How does an antibody grip a surface where oily side chains sit among charged ones? The helices at this site mix leucine, valine and tryptophan with glutamate and lysine, and covering the first group risks stripping water from the second. The target is an archaeal tetrapyrrole biosynthesis glutamyl-tRNA reductase dimerisation domain-containing protein.

Target sequence: MVHNRNKLIDLFIGNISNSIVHKILEKAIDNEEIVSRYEKELLNSWEIAKKYREKINPKTKLPEKDIEYVKDKIIKKVRKELVLRISKGYENIDLNLIEKLVDESLEKMEII

Starting antibody Fv: VH: EVQLVQSGAEVKKPGSSVKVSCKASGGSFSSSAFSWVRQAPGQGLEWMGGIDLIFGTANYAQKFQGRVTITADESTSTAYMELSSLRSEDTAVYYCARTHPGDASPLAGIGSWGQGTLVTVSS VL: NFMLTQPHSVSESPGKTVTISCTRSSGNIGNSAVYWYQQRPGSAPTTVIYRRDERPSGVPDRFSGSIDSSSNSASLTISGLKTEDEADYYCQSSDYSLYALVFGGGTKLTVL

This is the structural model for those sequences.
Amino acid sequence: MVHNRNKLIDLFIGNISNSIVHKILEKAIDNEEIVSRYEKELLNSWEIAKKYREKINPKTKLPEKDIEYVKDKIIKKVRKELVLRISKGYENIDLNLIEKLVDESLEKMEII
Amino acid sequence: EVQLVQSGAEVKKPGSSVKVSCKASGGSFSSSAFSWVRQAPGQGLEWMGGIDLIFGTANYAQKFQGRVTITADESTSTAYMELSSLRSEDTAVYYCARTHPGDASPLAGIGSWGQGTLVTVSS
Amino acid sequence: NFMLTQPHSVSESPGKTVTISCTRSSGNIGNSAVYWYQQRPGSAPTTVIYRRDERPSGVPDRFSGSIDSSSNSASLTISGLKTEDEADYYCQSSDYSLYALVFGGGTKLTVL
Repeated sequence: MVHNRNKLIDLFIGNISNSIVHKILEKAIDNEEIVSRYEKELLNSWEIAKKYREKINPKTKLPEKDIEYVKDKIIKKVRKELVLRISKGYENIDLNLIEKLVDESLEKMEII
Repeated sequence: EVQLVQSGAEVKKPGSSVKVSCKASGGSFSSSAFSWVRQAPGQGLEWMGGIDLIFGTANYAQKFQGRVTITADESTSTAYMELSSLRSEDTAVYYCARTHPGDASPLAGIGSWGQGTLVTVSS
Repeated sequence: NFMLTQPHSVSESPGKTVTISCTRSSGNIGNSAVYWYQQRPGSAPTTVIYRRDERPSGVPDRFSGSIDSSSNSASLTISGLKTEDEADYYCQSSDYSLYALVFGGGTKLTVL
């Protein structure tokens, strides 16, 4: 399937966000089977995001406008998902990890 | 099958640092995690820390916090452990260890072990 | 914050069955995986039980792992003992609150 650049960026954002959500959730859980399921979800989303990144130009460091868009969207998407889980009674979710993991993810994916 | 080959034995003076390498072959490098485990002579196994290869996040046992640095280089499929401010008590065999493919957290235990690297700290 | 306690040594005759225990001091062992490592003298450890009861490729089916929630312990059972099974055996579980691996103290198996 061929997507335009904006669609590829949005698909990348969705998959990176899912990876980060599951990384933060696994740090909040004291149950190996649940952690194992989160690890598999995280890894799958990461590999999909990587495939979308490979289709987005430039291949190293995006233009500043795109960096700002990507970072803002990922932070908002991750925060929204985690806040929803906190409101449903999930414990030990550390929202302070969001920006750190976003920055690490974007560096690994050569967005920044 | 995953194989882990570590750098050779080292003799160090107290106060210095050592950096041990662990080259992985077989399997996808980033789909698993690495740990470093040491064993002093006549003693049991002691976890030092591990690294998540997706985010590049290292975590360390409290005992080693501030003295150990764990890194990885995906381009060479090599993990590293550096231990600083060496003491005689740091004399041990240092093992690198890797989870099974698909288990991307160091907390998923150990599927494969390196051959070990003897580090001797003597004055 | 938990410890894993193993007997210091066990012995049994060739052809017999031995069970090595691994007792968790606090928390529920049933919420975590338990791994078993074999270390022959002068050699690196090898994994004989991955997770709860999974045997890596090349590990004989006479090795088995189990968990007993009522005693908060795990067990490695080796049936049909051979002299080559003489080794140190370590159990390991994970402390998700400290984000660390925890090893038992090791058990020396002697095959008489």

All structures and binding effects here are computed predictions, not laboratory measurements. HC and LC mark the antibody's heavy and light chains, each numbered sequentially, and unmarked residues belong to the target. Each step is built on the best design so far and compared with it.

Is LC Arg52Lys, at a CDR-L2 arginine that forms a salt bridge with Glu32, a gain-of-affinity mutation?

No, predicted affinity is about the same, and the arginine stays. The lysine pairs with neighbouring Glu33 instead, so one salt bridge probably substitutes for another.

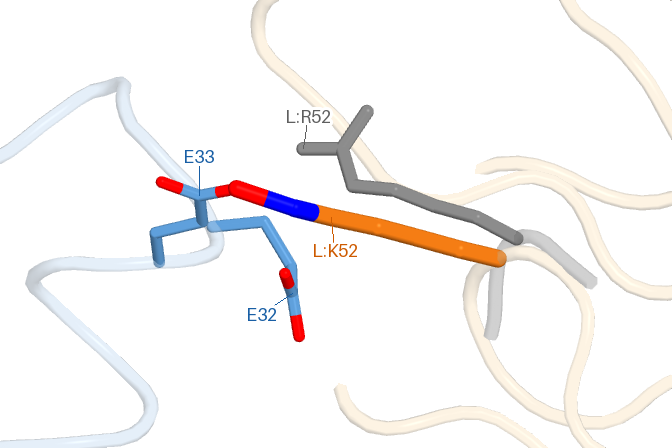
LC Arg52Lys beside Glu32 and Glu33, with the old side chain gray, the new one orange and target residues blue. Dashes in these pictures mark polar contacts in a single prediction; the text follows the consensus of the predictions, so the two can differ.

HC Ala108 in CDR-H3 has no consistent target contact, while LC Ala33 in CDR-L1 rests against Glu32. Are HC Ala108Met and LC Ala33Phe together a help, a hindrance or neither?

A help, by prediction, and both are carried forward. The methionine reaches Val35, while the phenylalanine lies against Glu32, Glu33 and Ser36 and makes a backbone hydrogen bond to Glu32. Among other shifts, LC Tyr96 gains a hydrogen bond to Glu32, and LC Arg51 trades its Glu32 salt bridge for a hydrogen bond to Ser36. Larger side chains plausibly fill empty space, though neither mutation can be credited alone.

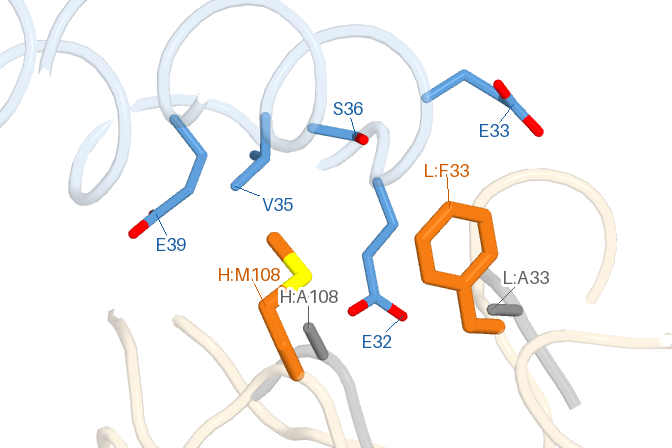
LC Ala33Phe and HC Ala108Met with Glu32, Glu33, Val35, Ser36 and Glu39.

Does LC Ser32Gly, at a CDR-L1 serine that only grazes the target's Glu32, favour binding or disfavour it?

It disfavours predicted binding and is set aside. Glycine grazes Glu32 too, but LC Tyr96 loses its hydrogen bond to that residue. The extra backbone freedom may unsettle the nearby loops.

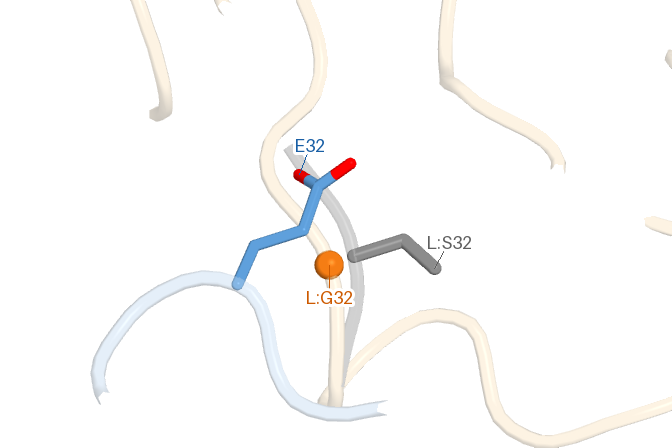
LC Ser32Gly beside the target's Glu32.

LC Tyr99 in CDR-L3 brushes Lys23 and Lys27. Does the antibody bind better with LC Tyr99Val?

No, it is modelled to bind worse, so the tyrosine remains. Valine makes no lasting target contact, and HC Met108 shifts from Val35 to Ser36. The short side chain probably cannot reach the lysines or support its neighbours as the ring does.

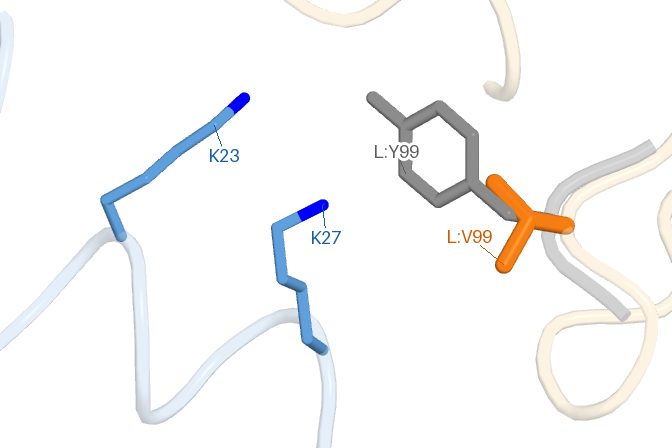
LC Tyr99Val with Lys23 and Lys27.

HC Ile54 in CDR-H2 sits against Leu42, Leu43 and Trp46, and LC Phe33 covers Glu32, Glu33 and Ser36. True or false: with HC Ile54Pro and LC Phe33Arg, the antibody no longer binds as well as the best design so far?

True, it is predicted to bind less well, and neither is kept. Proline retains only Trp46, and adjacent HC Leu53 loses its backbone hydrogen bond to Lys108. Arginine forms a salt bridge with Glu32 but gives up the backbone hydrogen bond and the contacts with Glu33 and Ser36. The losses seem to outweigh the new charge pair, though either mutation could be responsible.

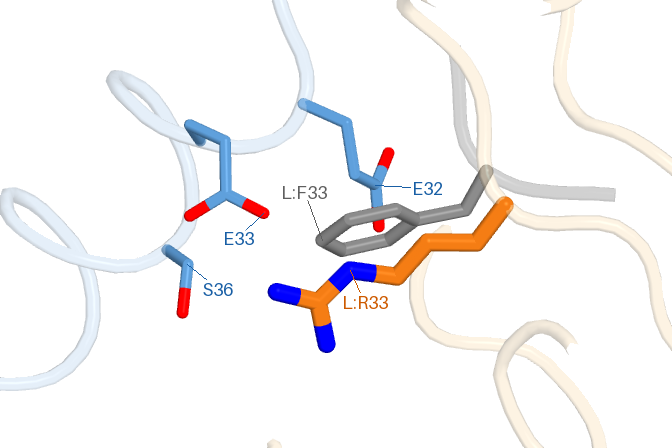
LC Phe33Arg with Glu32, Glu33 and Ser36.

LC Ser94 in CDR-L3 has only faint contact with Glu32. Can I order LC Ser94Thr without worrying about losing binding?

No, binding is expected to drop, so the serine stays. Threonine touches Glu32 just as faintly, and the contacts do not explain the loss.

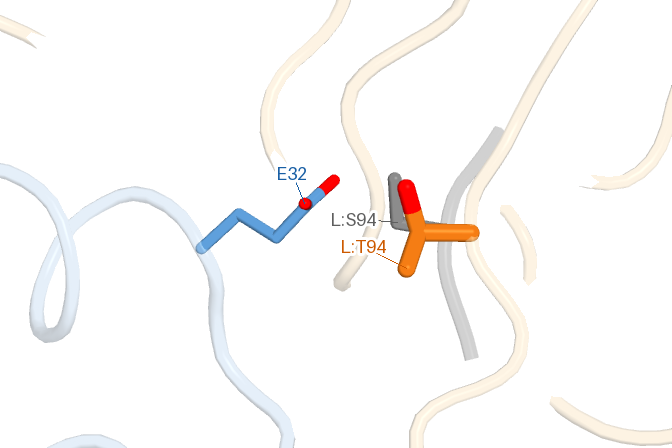
LC Ser94Thr beside Glu32.

HC Phe55 in CDR-H2 nestles among Lys23, Leu42 and Leu101, while LC Ser32 skims Glu32. Do HC Phe55Leu and LC Ser32Asp bring a gain in affinity?

No, predicted affinity falls sharply, and both are dropped. The antibody cannot be placed reliably on the target, so its new contacts are unknown. Leucine may underfill the ring's space, aspartate may be repelled by Glu32, or both.

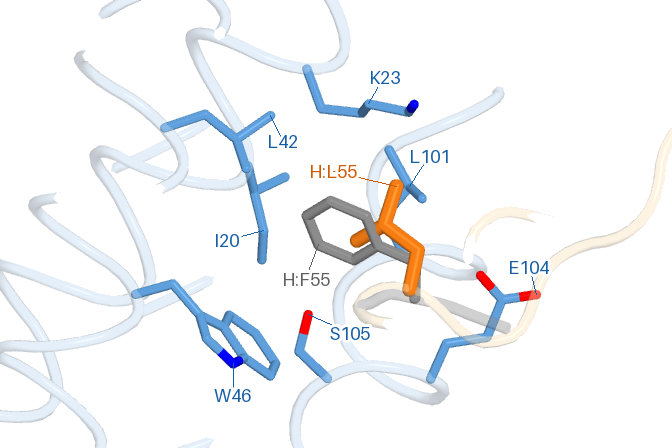
HC Phe55Leu, laid onto the earlier design's pose, with Ile20, Lys23, Leu42, Trp46 and Leu101.

What is the verdict on LC Ser32Phe, at that same serine on the fringe of Glu32: help, hindrance or neither?

Neither, really, in the prediction, and the serine is retained. The ring settles against Asp30 and Glu32, but covering acidic groups with a nonpolar surface may cost as much as it earns.

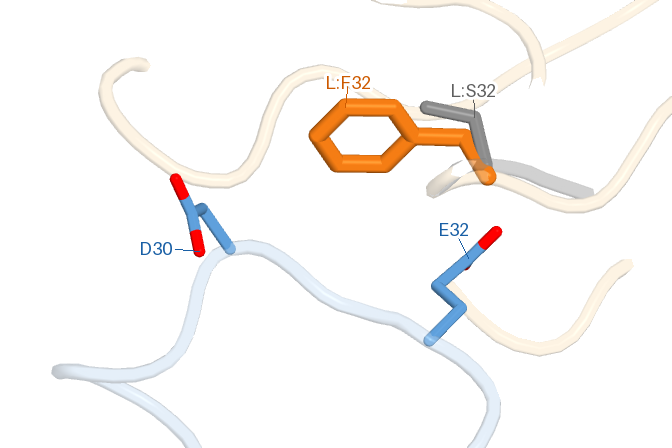
LC Ser32Phe with Asp30 and Glu32.

HC Met108 leans on Val35. Does HC Met108Leu favour binding or disfavour it?

Neither, it seems: computed binding is about level, and methionine stays. Leucine lies against Glu39 instead, suggesting that either medium-sized nonpolar side chain can find a seat along this helix.

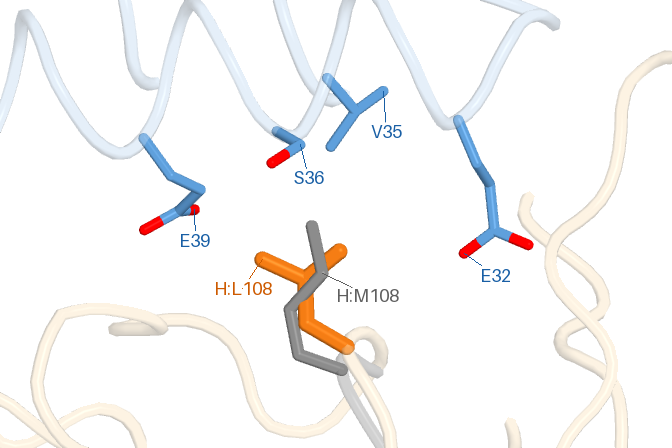
HC Met108Leu with Glu32, Val35, Ser36 and Glu39.

HC Ala104 in CDR-H3 touches Leu43 and hydrogen-bonds to Glu39 through its backbone. Does the antibody bind better with HC Ala104Val?

Yes, predicted binding improves, and the mutation joins the best design so far. Valine keeps both contacts and adds Leu42, probably burying more of the hydrophobic patch. Elsewhere, HC Phe55 meets Ile20, LC Tyr99 meets Lys27, and HC Asp103 comes close to Glu39.

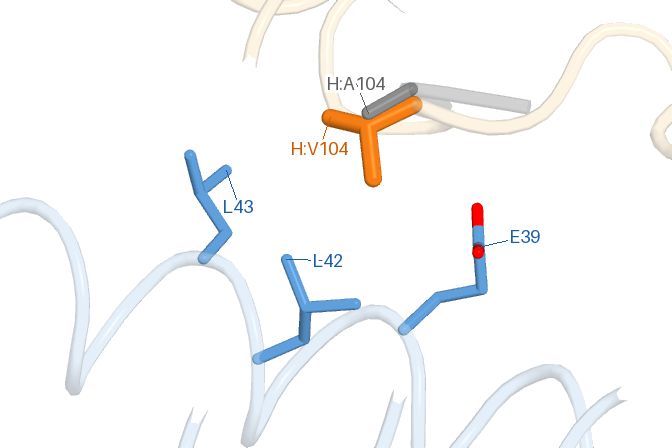
HC Ala104Val with Glu39, Leu42 and Leu43.

True or false: HC Asp103Thr, which replaces that CDR-H3 aspartate near Glu39, leaves the antibody binding less well?

False; it is predicted to bind better, and the threonine is carried forward. It only brushes Glu39 and Leu43, while HC Val104 gains packing against Glu39, HC Ile54 picks up Leu43 and HC Phe55 lets go of Ile20. The likely benefit is relief of repulsion between two negative charges.

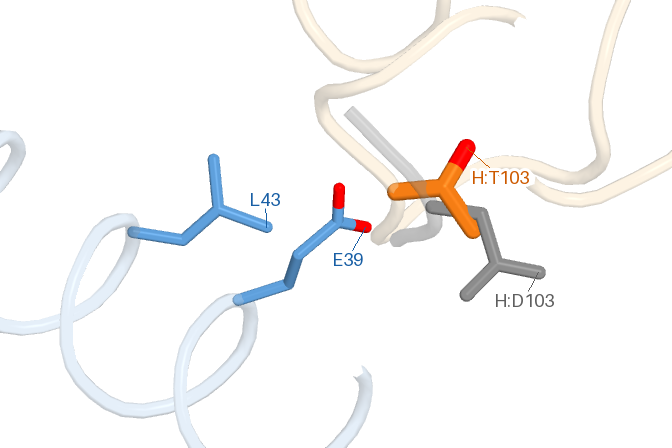
HC Asp103Thr with Glu39 and Leu43.

HC Asp52 in CDR-H2 forms a salt bridge with Lys23. Can I order HC Asp52Val without fear of losing binding?

No, modelled binding drops, so the aspartate stays. Valine scarcely reaches Lys23, and contact with Leu43 passes from HC Ile54 to HC Ser31. Depriving the lysine of its charge partner is the probable cost.

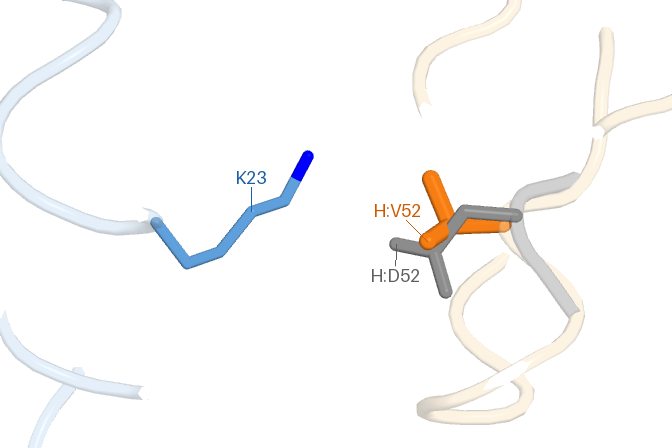
HC Asp52Val beside Lys23.

HC Ile54 now rests on Leu43 and Trp46, and HC Leu107 in CDR-H3 lightly touches Glu32. Are HC Ile54Gln and HC Leu107Asn a gain-of-affinity pair?

No, they greatly reduce predicted affinity and are discarded. Glutamine contacts Leu42 and Trp46, while asparagine finds no stable partner on the target. HC Val104 loses Leu42, LC Phe33 loses Ser36, and the framework residue HC Glu74 switches its salt bridge from Lys108 to Lys50. A polar amide may suit the oily patch poorly, or the leucine may have braced its loop; the effects cannot be separated.

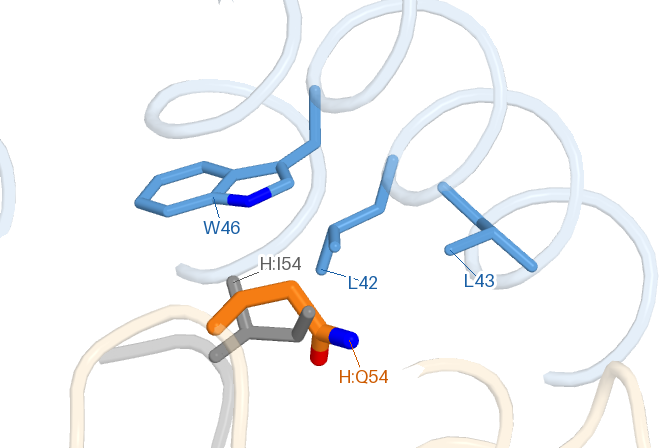
HC Ile54Gln with Leu42, Leu43 and Trp46.

HC Met108 now spans Val35 and Glu39. Is HC Met108Tyr a help, a hindrance or neither?

A large hindrance to predicted binding, so methionine is kept. Tyrosine hydrogen-bonds to the backbone of Ser36 and presses against Ser36 and Glu39, but leaves Val35. Since leucine is tolerated without that contact, the ring's bulk or its polar tip is the likelier problem.

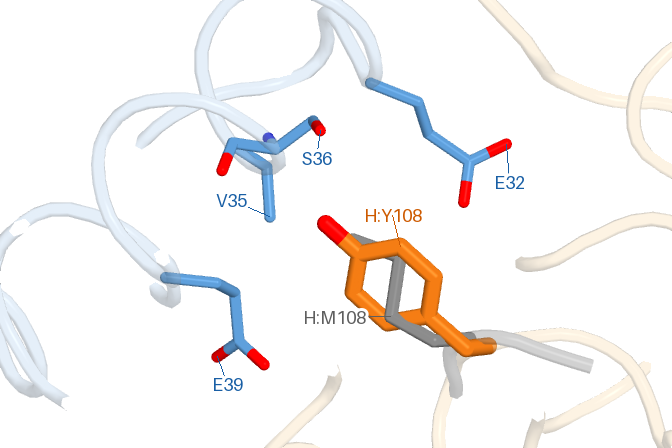
HC Met108Tyr with Glu32, Val35, Ser36 and Glu39.

Which design comes out best overall?

It is the one carrying HC Asp103Thr, HC Ala104Val, HC Ala108Met and LC Ala33Phe. It is predicted to bind far better than the start, and its interface is modelled with confidence.

Final sequence: VH: EVQLVQSGAEVKKPGSSVKVSCKASGGSFSSSAFSWVRQAPGQGLEWMGGIDLIFGTANYAQKFQGRVTITADESTSTAYMELSSLRSEDTAVYYCARTHPGTVSPLMGIGSWGQGTLVTVSS VL: NFMLTQPHSVSESPGKTVTISCTRSSGNIGNSFVYWYQQRPGSAPTTVIYRRDERPSGVPDRFSGSIDSSSNSASLTISGLKTEDEADYYCQSSDYSLYALVFGGGTKLTVL

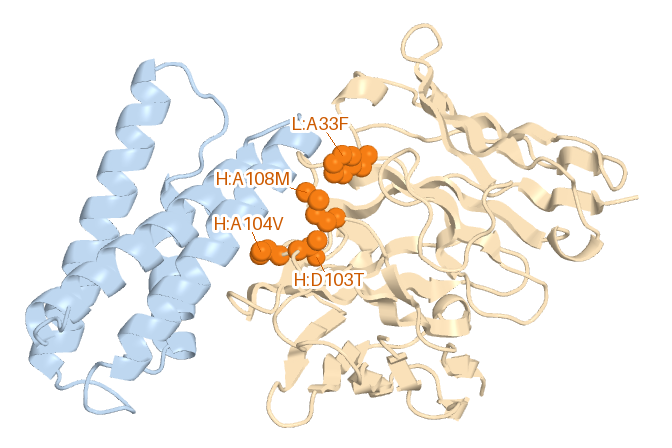
The final complex, with the target pale blue, the antibody pale orange and side chains that differ from the start as orange spheres.

So what does this target want from a binder?

The predictions favour nonpolar cover for Leu42, Leu43, Trp46 and Leu101, supplied by HC Ile54, HC Phe55 and HC Val104, though only the valine is tested alone. Polar contacts surround this patch: HC Asp52 pairs with Lys23, HC Thr57 with Glu104, and HC Glu74 and the HC Leu53 backbone with Lys108. Near Glu39, which the backbones of HC Val104 and HC Ser105 hold, they favour neutral threonine at HC 103 and methionine or leucine at HC 108.

On the light chain, the favoured arrangement gathers LC Asn31, LC Phe33 and LC Tyr96 around Glu32, keeps a positive charge at LC 52 near Glu33, and sets LC Tyr99 against Lys23 and Lys27.

The predictions argue against an acid at HC 103, tyrosine at HC 108, valine at HC 52 or LC 99, glycine at LC 32 and threonine at LC 94. Less certainly, because those mutations come in pairs, they also discourage giving up the hydrophobic side chains of HC Ile54, HC Phe55, HC Leu107 and LC Phe33, or adding an acid at LC 32.